Researcher: The target is a putative adenylate kinase from Archaea: MLIAVTGTPGTGKTLLCNYLEKKGYIVLRLNEIAVKNNFILDFDKKRECNIVDIDKLSMYINKNYGDKDKPIFLDGHLSHLIDNLDKIIILRTKPVELKKRLLKKKWKKEKIRENLEAEILDIITLEALEKHSINKIYEIDTTREKIQKLGKITLNIIHGRFKNDKTYAVGNINWLTDKNLKLLG

The starting minibinder is: MKFSEEEKEKIFEEFMEQVRERGENFNPGEMKLAFTKYLRDRGLDPSEFLEFLARKLDEIFGQ

A model of the two together, with the target as the first chain:
Amino acid sequence: MLIAVTGTPGTGKTLLCNYLEKKGYIVLRLNEIAVKNNFILDFDKKRECNIVDIDKLSMYINKNYGDKDKPIFLDGHLSHLIDNLDKIIILRTKPVELKKRLLKKKWKKEKIRENLEAEILDIITLEALEKHSINKIYEIDTTREKIQKLGKITLNIIHGRFKNDKTYAVGNINWLTDKNLKLLG
Amino acid sequence: MKFSEEEKEKIFEEFMEQVRERGENFNPGEMKLAFTKYLRDRGLDPSEFLEFLARKLDEIFGQ
């Protein structure tokens, strides 16, 4: 079972994946795998991030982990672009809180703005929908949640406990408001 | 800035014509997703429409 844990930077992917690893789940760090296997195509100076060969990364993940019965969590902001995912968990964060978290990372103003825009416009969710069925995709608001509750929600998702429950369905989160747009200025 | 407010209104009305033709009944988040996808499919940058779309959602849904 391949489960993507994705979201814009600052939404809590690493914290949730660290929690799952401590619980004994297998977690694959996609950026580390991409670097180790030379799947890096270039460096994006504007965004200050690696440009990953997602096709090679996807083939590698599916070849080595695609036939496993156990849950395998994929940690990375590109994890939703991997082929043949069983579940996609998109972490979302209110823009005001996301801005605070990104400022602590000492990022350039443009990089912060671009990531806030992406979160407001649901870009990660759109990318996931371009590759996967909507019934595989779940959105979790991490703004005020403790890691233990996020972990419980995640495990309930992978055990199929929200199959007929729309609480975490795509479309329930709307950050596009005048208040949040003022944060971009 | 690539588009005037009048041009943005025209693009949004074309989108809404498709919504009506297909019988789509969106909540605000779903409409935001659908319009953002509409723009990307046409090679348009959704970030150019942020303030415009926020106003349209408020007009339509009263938020």

Modeller: Nothing here is measured in a lab; every structure and outcome is a computational prediction.

Researcher: The first mutant is Gly29Leu/Leu50Phe. In the binder, Gly29 of helix 2 grazes target Asp122, Gly171, Ile173 and Asn174, while Leu50 of helix 3 rests against target Glu117, Leu121 and Leu181. What happens?

Modeller: Predicted affinity falls sharply, and no reliable bound arrangement emerges. Either larger side chain could crowd the interface, but their effects cannot be separated. The starting design remains the current lead.

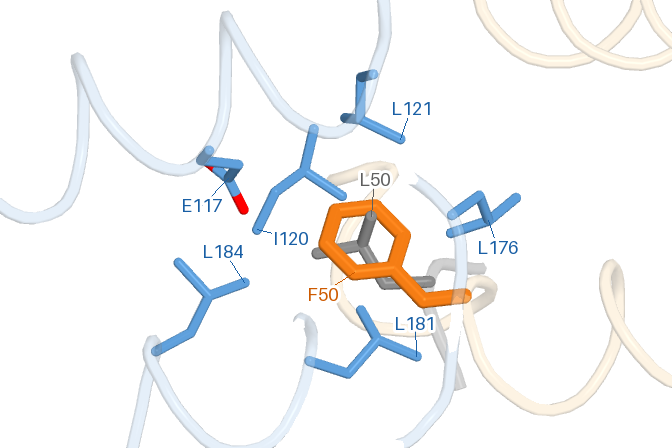
Leu50Phe near target Glu117, Leu121 and Leu181, with the old side chain gray, the new one orange and target residues blue. Only one of the repeated predictions is pictured each time, with dashes for its possible hydrogen bonds; the discussion ignores those that don't recur across predictions.

Researcher: What about Lys32Asn/Thr36Ala, in helix 2? Lys32 forms a salt bridge with target Asp122, hydrogen-bonds to Asn174 and the backbones of Ile120 and Ile173, touches Leu176 and lies near the like-charged Arg92. Binder Thr36 meets target Leu121 and Leu126.

Modeller: Computed binding is about level, so the current lead stays. Asn32 hydrogen-bonds to target Asp122 and still touches Leu176, while Ala36 only brushes target Leu126. New contacts from binder Pro28, Leu33 and Leu57 may offset the losses.

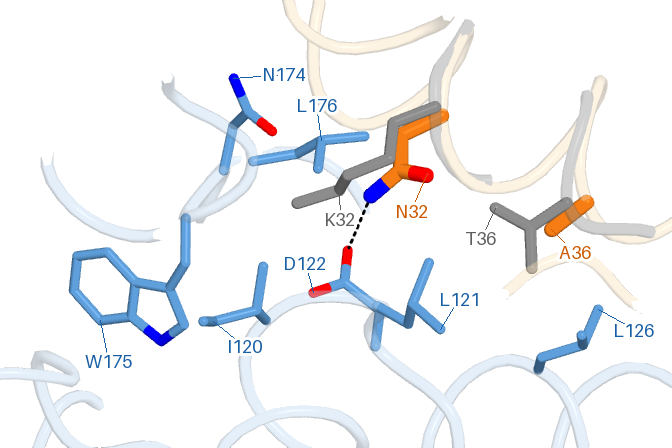
Lys32Asn/Thr36Ala with target Leu121, Asp122, Leu126, Asn174 and Leu176.

Researcher: Binder Leu33, also in helix 2, lies against target Asp122, Thr125 and Leu126. How does Leu33Glu fare?

Modeller: It is predicted to destabilize the complex severely, and the binder cannot be placed with confidence. A plausible cause is that glutamate brings negative charge beside target Asp122 while giving up hydrophobic packing.

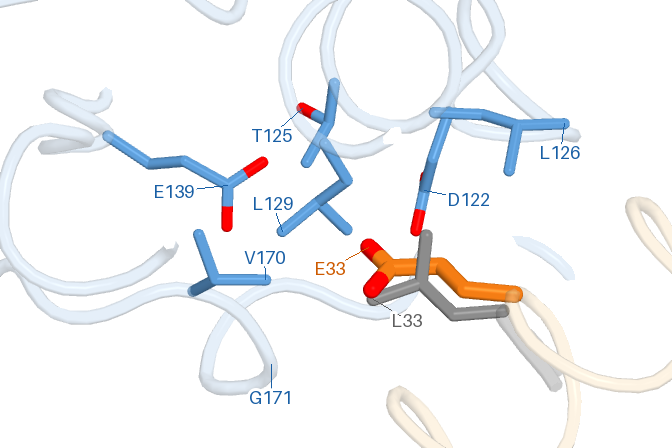
Leu33Glu beside target Asp122, Thr125 and Leu126.

Researcher: And Leu33Asn, which offers those same three target residues a neutral amide?

Modeller: Computed binding goes far down. Asn33 only skims the surface, and binder Lys32 and Gln63 each lose a hydrogen bond to the target. Asparagine is probably too short and polar to replace leucine's packing.

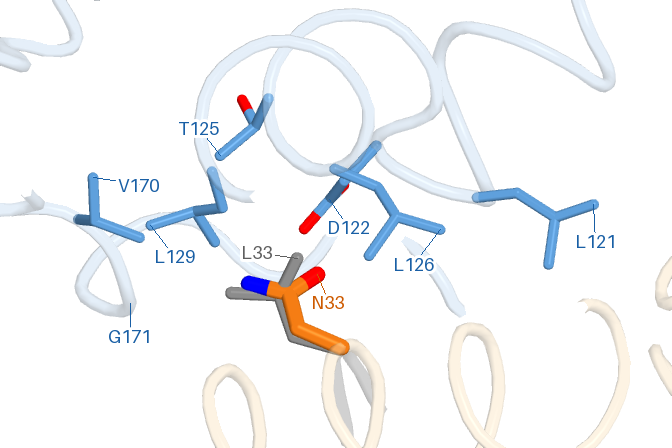
Leu33Asn with target Asp122, Thr125, Leu126 and Leu129.

Researcher: Leu50Gln/Glu51Gly changes helix 3, where Leu50 contacts target Glu117, Leu121 and Leu181, and its neighbour Glu51 leans on that same Leu181. What is the result?

Modeller: Predicted affinity falls. Gln50 keeps only target Leu181, Gly51 hardly reaches the target, and binder Thr36 and Pro46 both come away from target Leu121. Poorer coverage of these leucines may be responsible, though glycine could also weaken the helix.

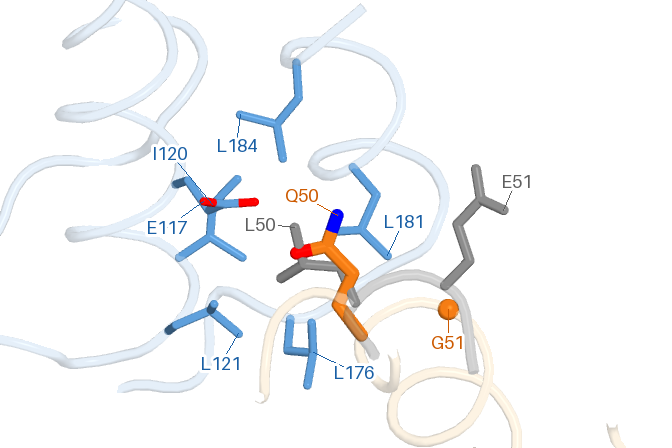
Leu50Gln/Glu51Gly near target Glu117, Leu121 and Leu181.

Researcher: How about Glu30Ser/Leu50Glu? Glu30, in helix 2, has just a glancing contact with target Gly171, and Leu50 again starts against target Glu117, Leu121 and Leu181.

Modeller: The pair is predicted to destabilize the complex greatly, leaving no trustworthy pose. A carboxylate among leucines and next to target Glu117 seems the likelier problem, although neither substitution is seen alone.

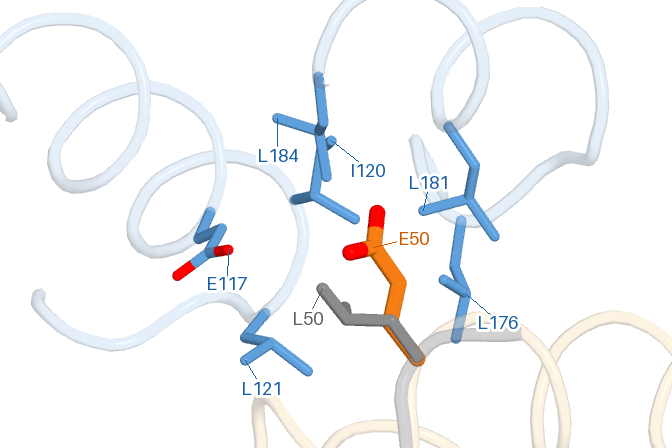
Leu50Glu laid onto the earlier design's pose, with target Glu117, Leu121 and Leu181.

Researcher: Ser47, in binder helix 3, lightly touches target Glu117 and Leu121. What does Ser47Ala do?

Modeller: Predicted affinity is essentially unchanged, and the substitution is not kept. Alanine makes the same faint contacts, suggesting that the hydroxyl contributes little.

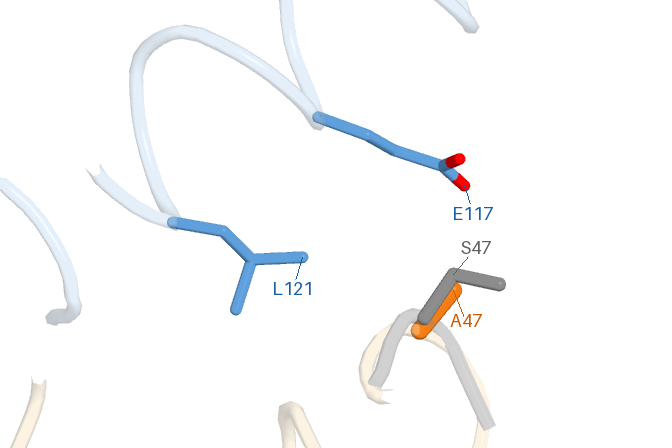
Ser47Ala beside target Glu117 and Leu121.

Researcher: Lys32Phe puts an aromatic ring in place of the lysine that pairs with target Asp122 and hydrogen-bonds to Ile120, Ile173 and Asn174. Which way does it go?

Modeller: Computed binding goes down. The ring lies against target Leu121, Asp122 and Leu176, but the lysine's polar bonds are gone, and binder Thr36, Pro46 and Leu50 lose some packing. Since asparagine is tolerated here alongside Thr36Ala, a polar partner for target Asp122 may matter more than the charge itself.

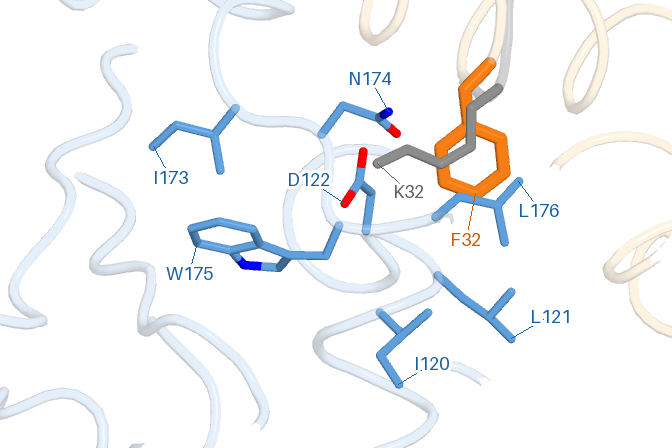
Lys32Phe with target Leu121, Asp122, Asn174 and Leu176.

Researcher: Asn27, in a binder loop, hydrogen-bonds to the backbone of target Gly171. What comes of Asn27Phe?

Modeller: Predicted affinity falls. Phe27 finds no lasting contact with the target, so the mutant apparently gives up a hydrogen bond for nothing in return.

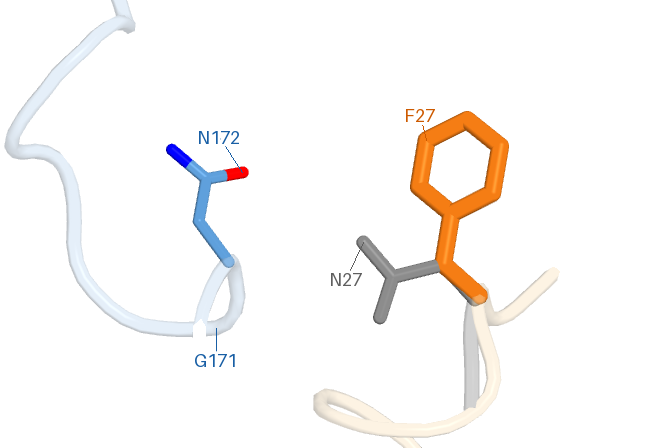
Asn27Phe near target Gly171 and Asn172.

Researcher: Binder Thr36 sits against target Leu121 and Leu126. What is the effect of Thr36Ile?

Modeller: Computed binding holds about steady, so threonine stays. Isoleucine, similarly branched, touches the same leucines. Binder Ala54 gains a contact with target Thr177, while binder Lys32 loses its bond to the target's Ile120 backbone. Position 36 seems fairly permissive.

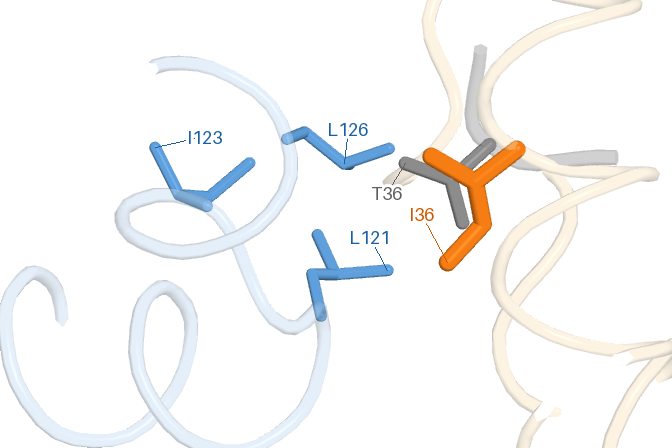
Thr36Ile with target Leu121, Ile123 and Leu126.

Researcher: Ser47Ala/Leu53Arg lies in helix 3. Ser47 grazes target Glu117 and Leu121, and Leu53 rests on target Leu176. How does this mutant compare?

Modeller: It is predicted to destabilize the complex strongly. Ala47 only brushes target Glu117. Arg53 still reaches target Leu176, but binder Thr36 and Pro46 lose target Leu121, and binder Lys32 loses a backbone hydrogen bond. Because Ser47Ala alone is neutral, arginine is the probable cause, perhaps by putting charge into a hydrophobic spot.

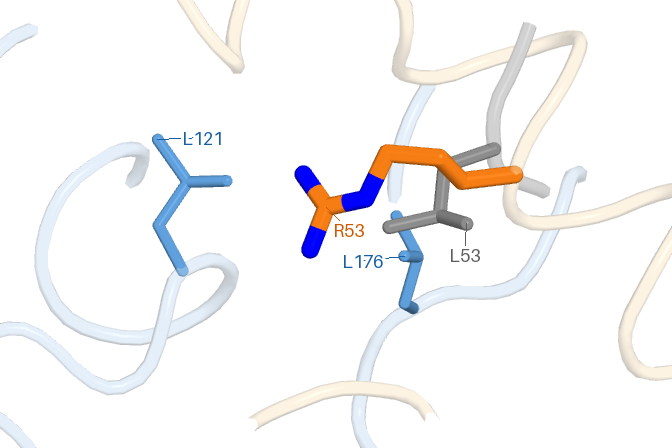
Leu53Arg beside target Leu121 and Leu176.

Researcher: What about Leu33Phe, replacing the leucine that meets target Asp122, Thr125 and Leu126?

Modeller: Predicted affinity falls steeply, with no dependable placement of the binder. Hydrophobicity alone seems insufficient here, and the broad, rigid ring may not fit. The starting design is still the current lead.

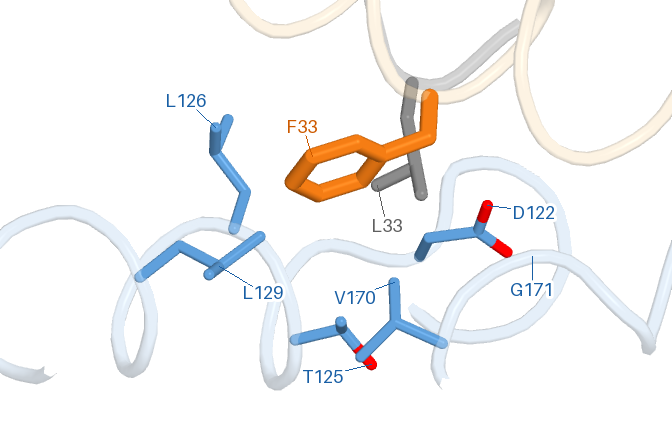
Leu33Phe near target Asp122, Thr125 and Leu126.

Researcher: Pro28Arg/Leu33Arg changes that same leucine together with Pro28, which lies early in helix 2 and just reaches target Asn174. What happens?

Modeller: Computed binding goes up, and this mutant becomes the current lead. Arg33 forms a salt bridge with target Asp122 and lies along Leu126 and Leu129, whereas Arg28 only grazes target Asn174. Binder Lys37 gains a salt bridge with target Glu130. Binder Lys32 loses its bonds to target Ile173 and Asn174 but is no longer close to Arg92.

Arginine may suit position 33 because its long, flexible stem preserves packing while its tip complements the aspartate. Still, neither substitution is isolated, so the credit belongs to the pair.

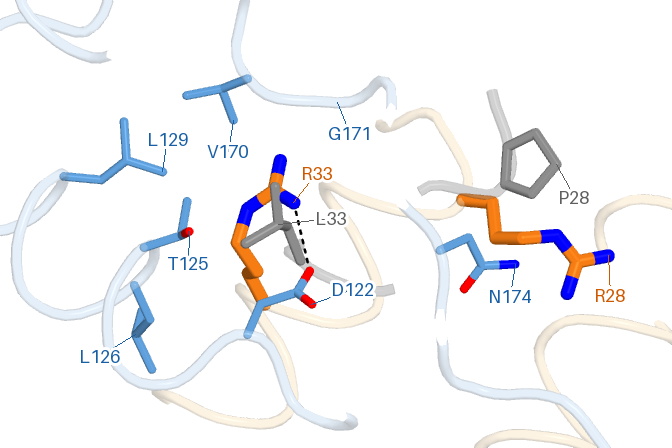
Pro28Arg/Leu33Arg with target Asp122, Leu126, Leu129 and Asn174.

Researcher: On that background, binder Glu51 leans on target Leu181. How does Glu51Ile do?

Modeller: Predicted affinity falls, so glutamate is retained. Ile51 scarcely meets target Leu181. The shorter, branched side chain may lack the reach, despite being more hydrophobic.

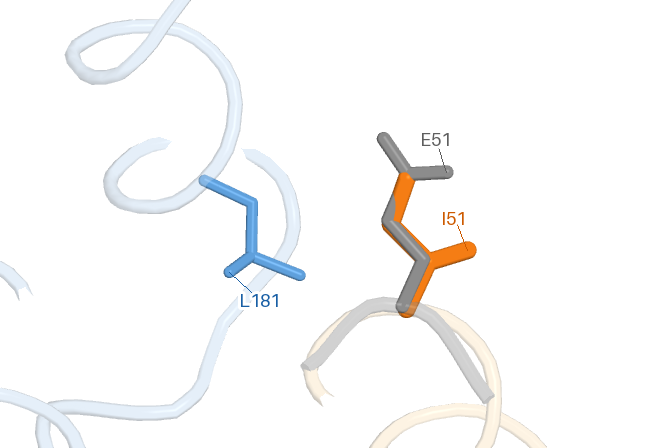
Glu51Ile beside target Leu181.

Researcher: Ala54, in helix 3 of the current lead, touches target Leu176. What does Ala54Leu do?

Modeller: It is predicted to stabilize the complex and is carried forward. Leu54 keeps target Leu176 and adds Thr177, Asp178 and Leu181, probably filling space that alanine leaves open.

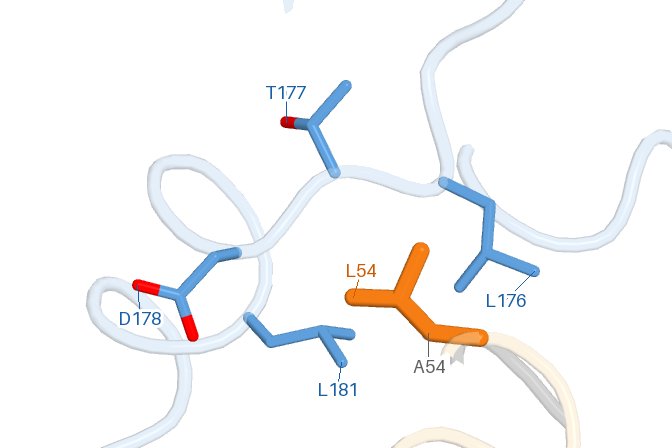
Ala54Leu with target Leu176, Thr177, Asp178 and Leu181.

Researcher: Which design is best overall?

Modeller: Pro28Arg/Leu33Arg/Ala54Leu, with a confidently modelled interface and predicted affinity far above the start. Its sequence is: MKFSEEEKEKIFEEFMEQVRERGENFNRGEMKRAFTKYLRDRGLDPSEFLEFLLRKLDEIFGQ

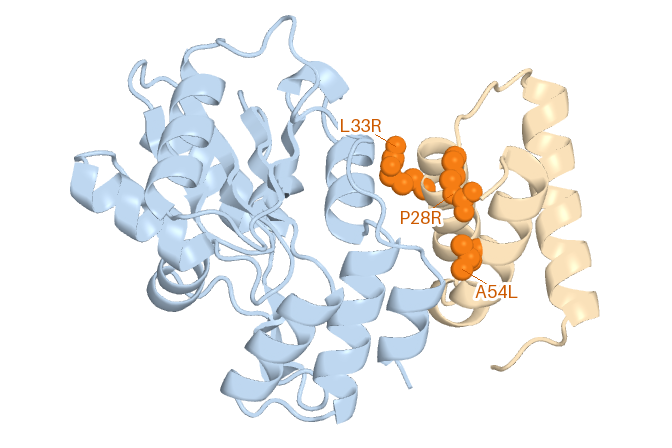
The whole final complex, with the target pale blue, the binder pale orange and the Pro28Arg/Leu33Arg/Ala54Leu side chains as orange spheres.

Researcher: So what does this target want from a binder?

Modeller: The predictions favor two complementary surfaces. On binder helix 2, they favor long, positive side chains facing the target's acids: Lys32 and Arg33 pair with target Asp122, Lys37 with target Glu130, and Arg40 with target Glu127. Their stems also cover nearby hydrophobic residues.

On binder helix 3, they favor leucines at 50, 53 and 54 over the patch formed by target Leu121, Leu176 and Leu181, with binder Glu51 kept alongside. Binder positions 36 and 47 tolerate modest changes.

They disfavor glutamate, asparagine or phenylalanine at binder position 33, phenylalanine in place of the polar residues at 27 and 32, and isoleucine at 51. On evidence from paired substitutions, they also argue against arginine at 53 and, less certainly, polar, acidic or aromatic side chains at 50.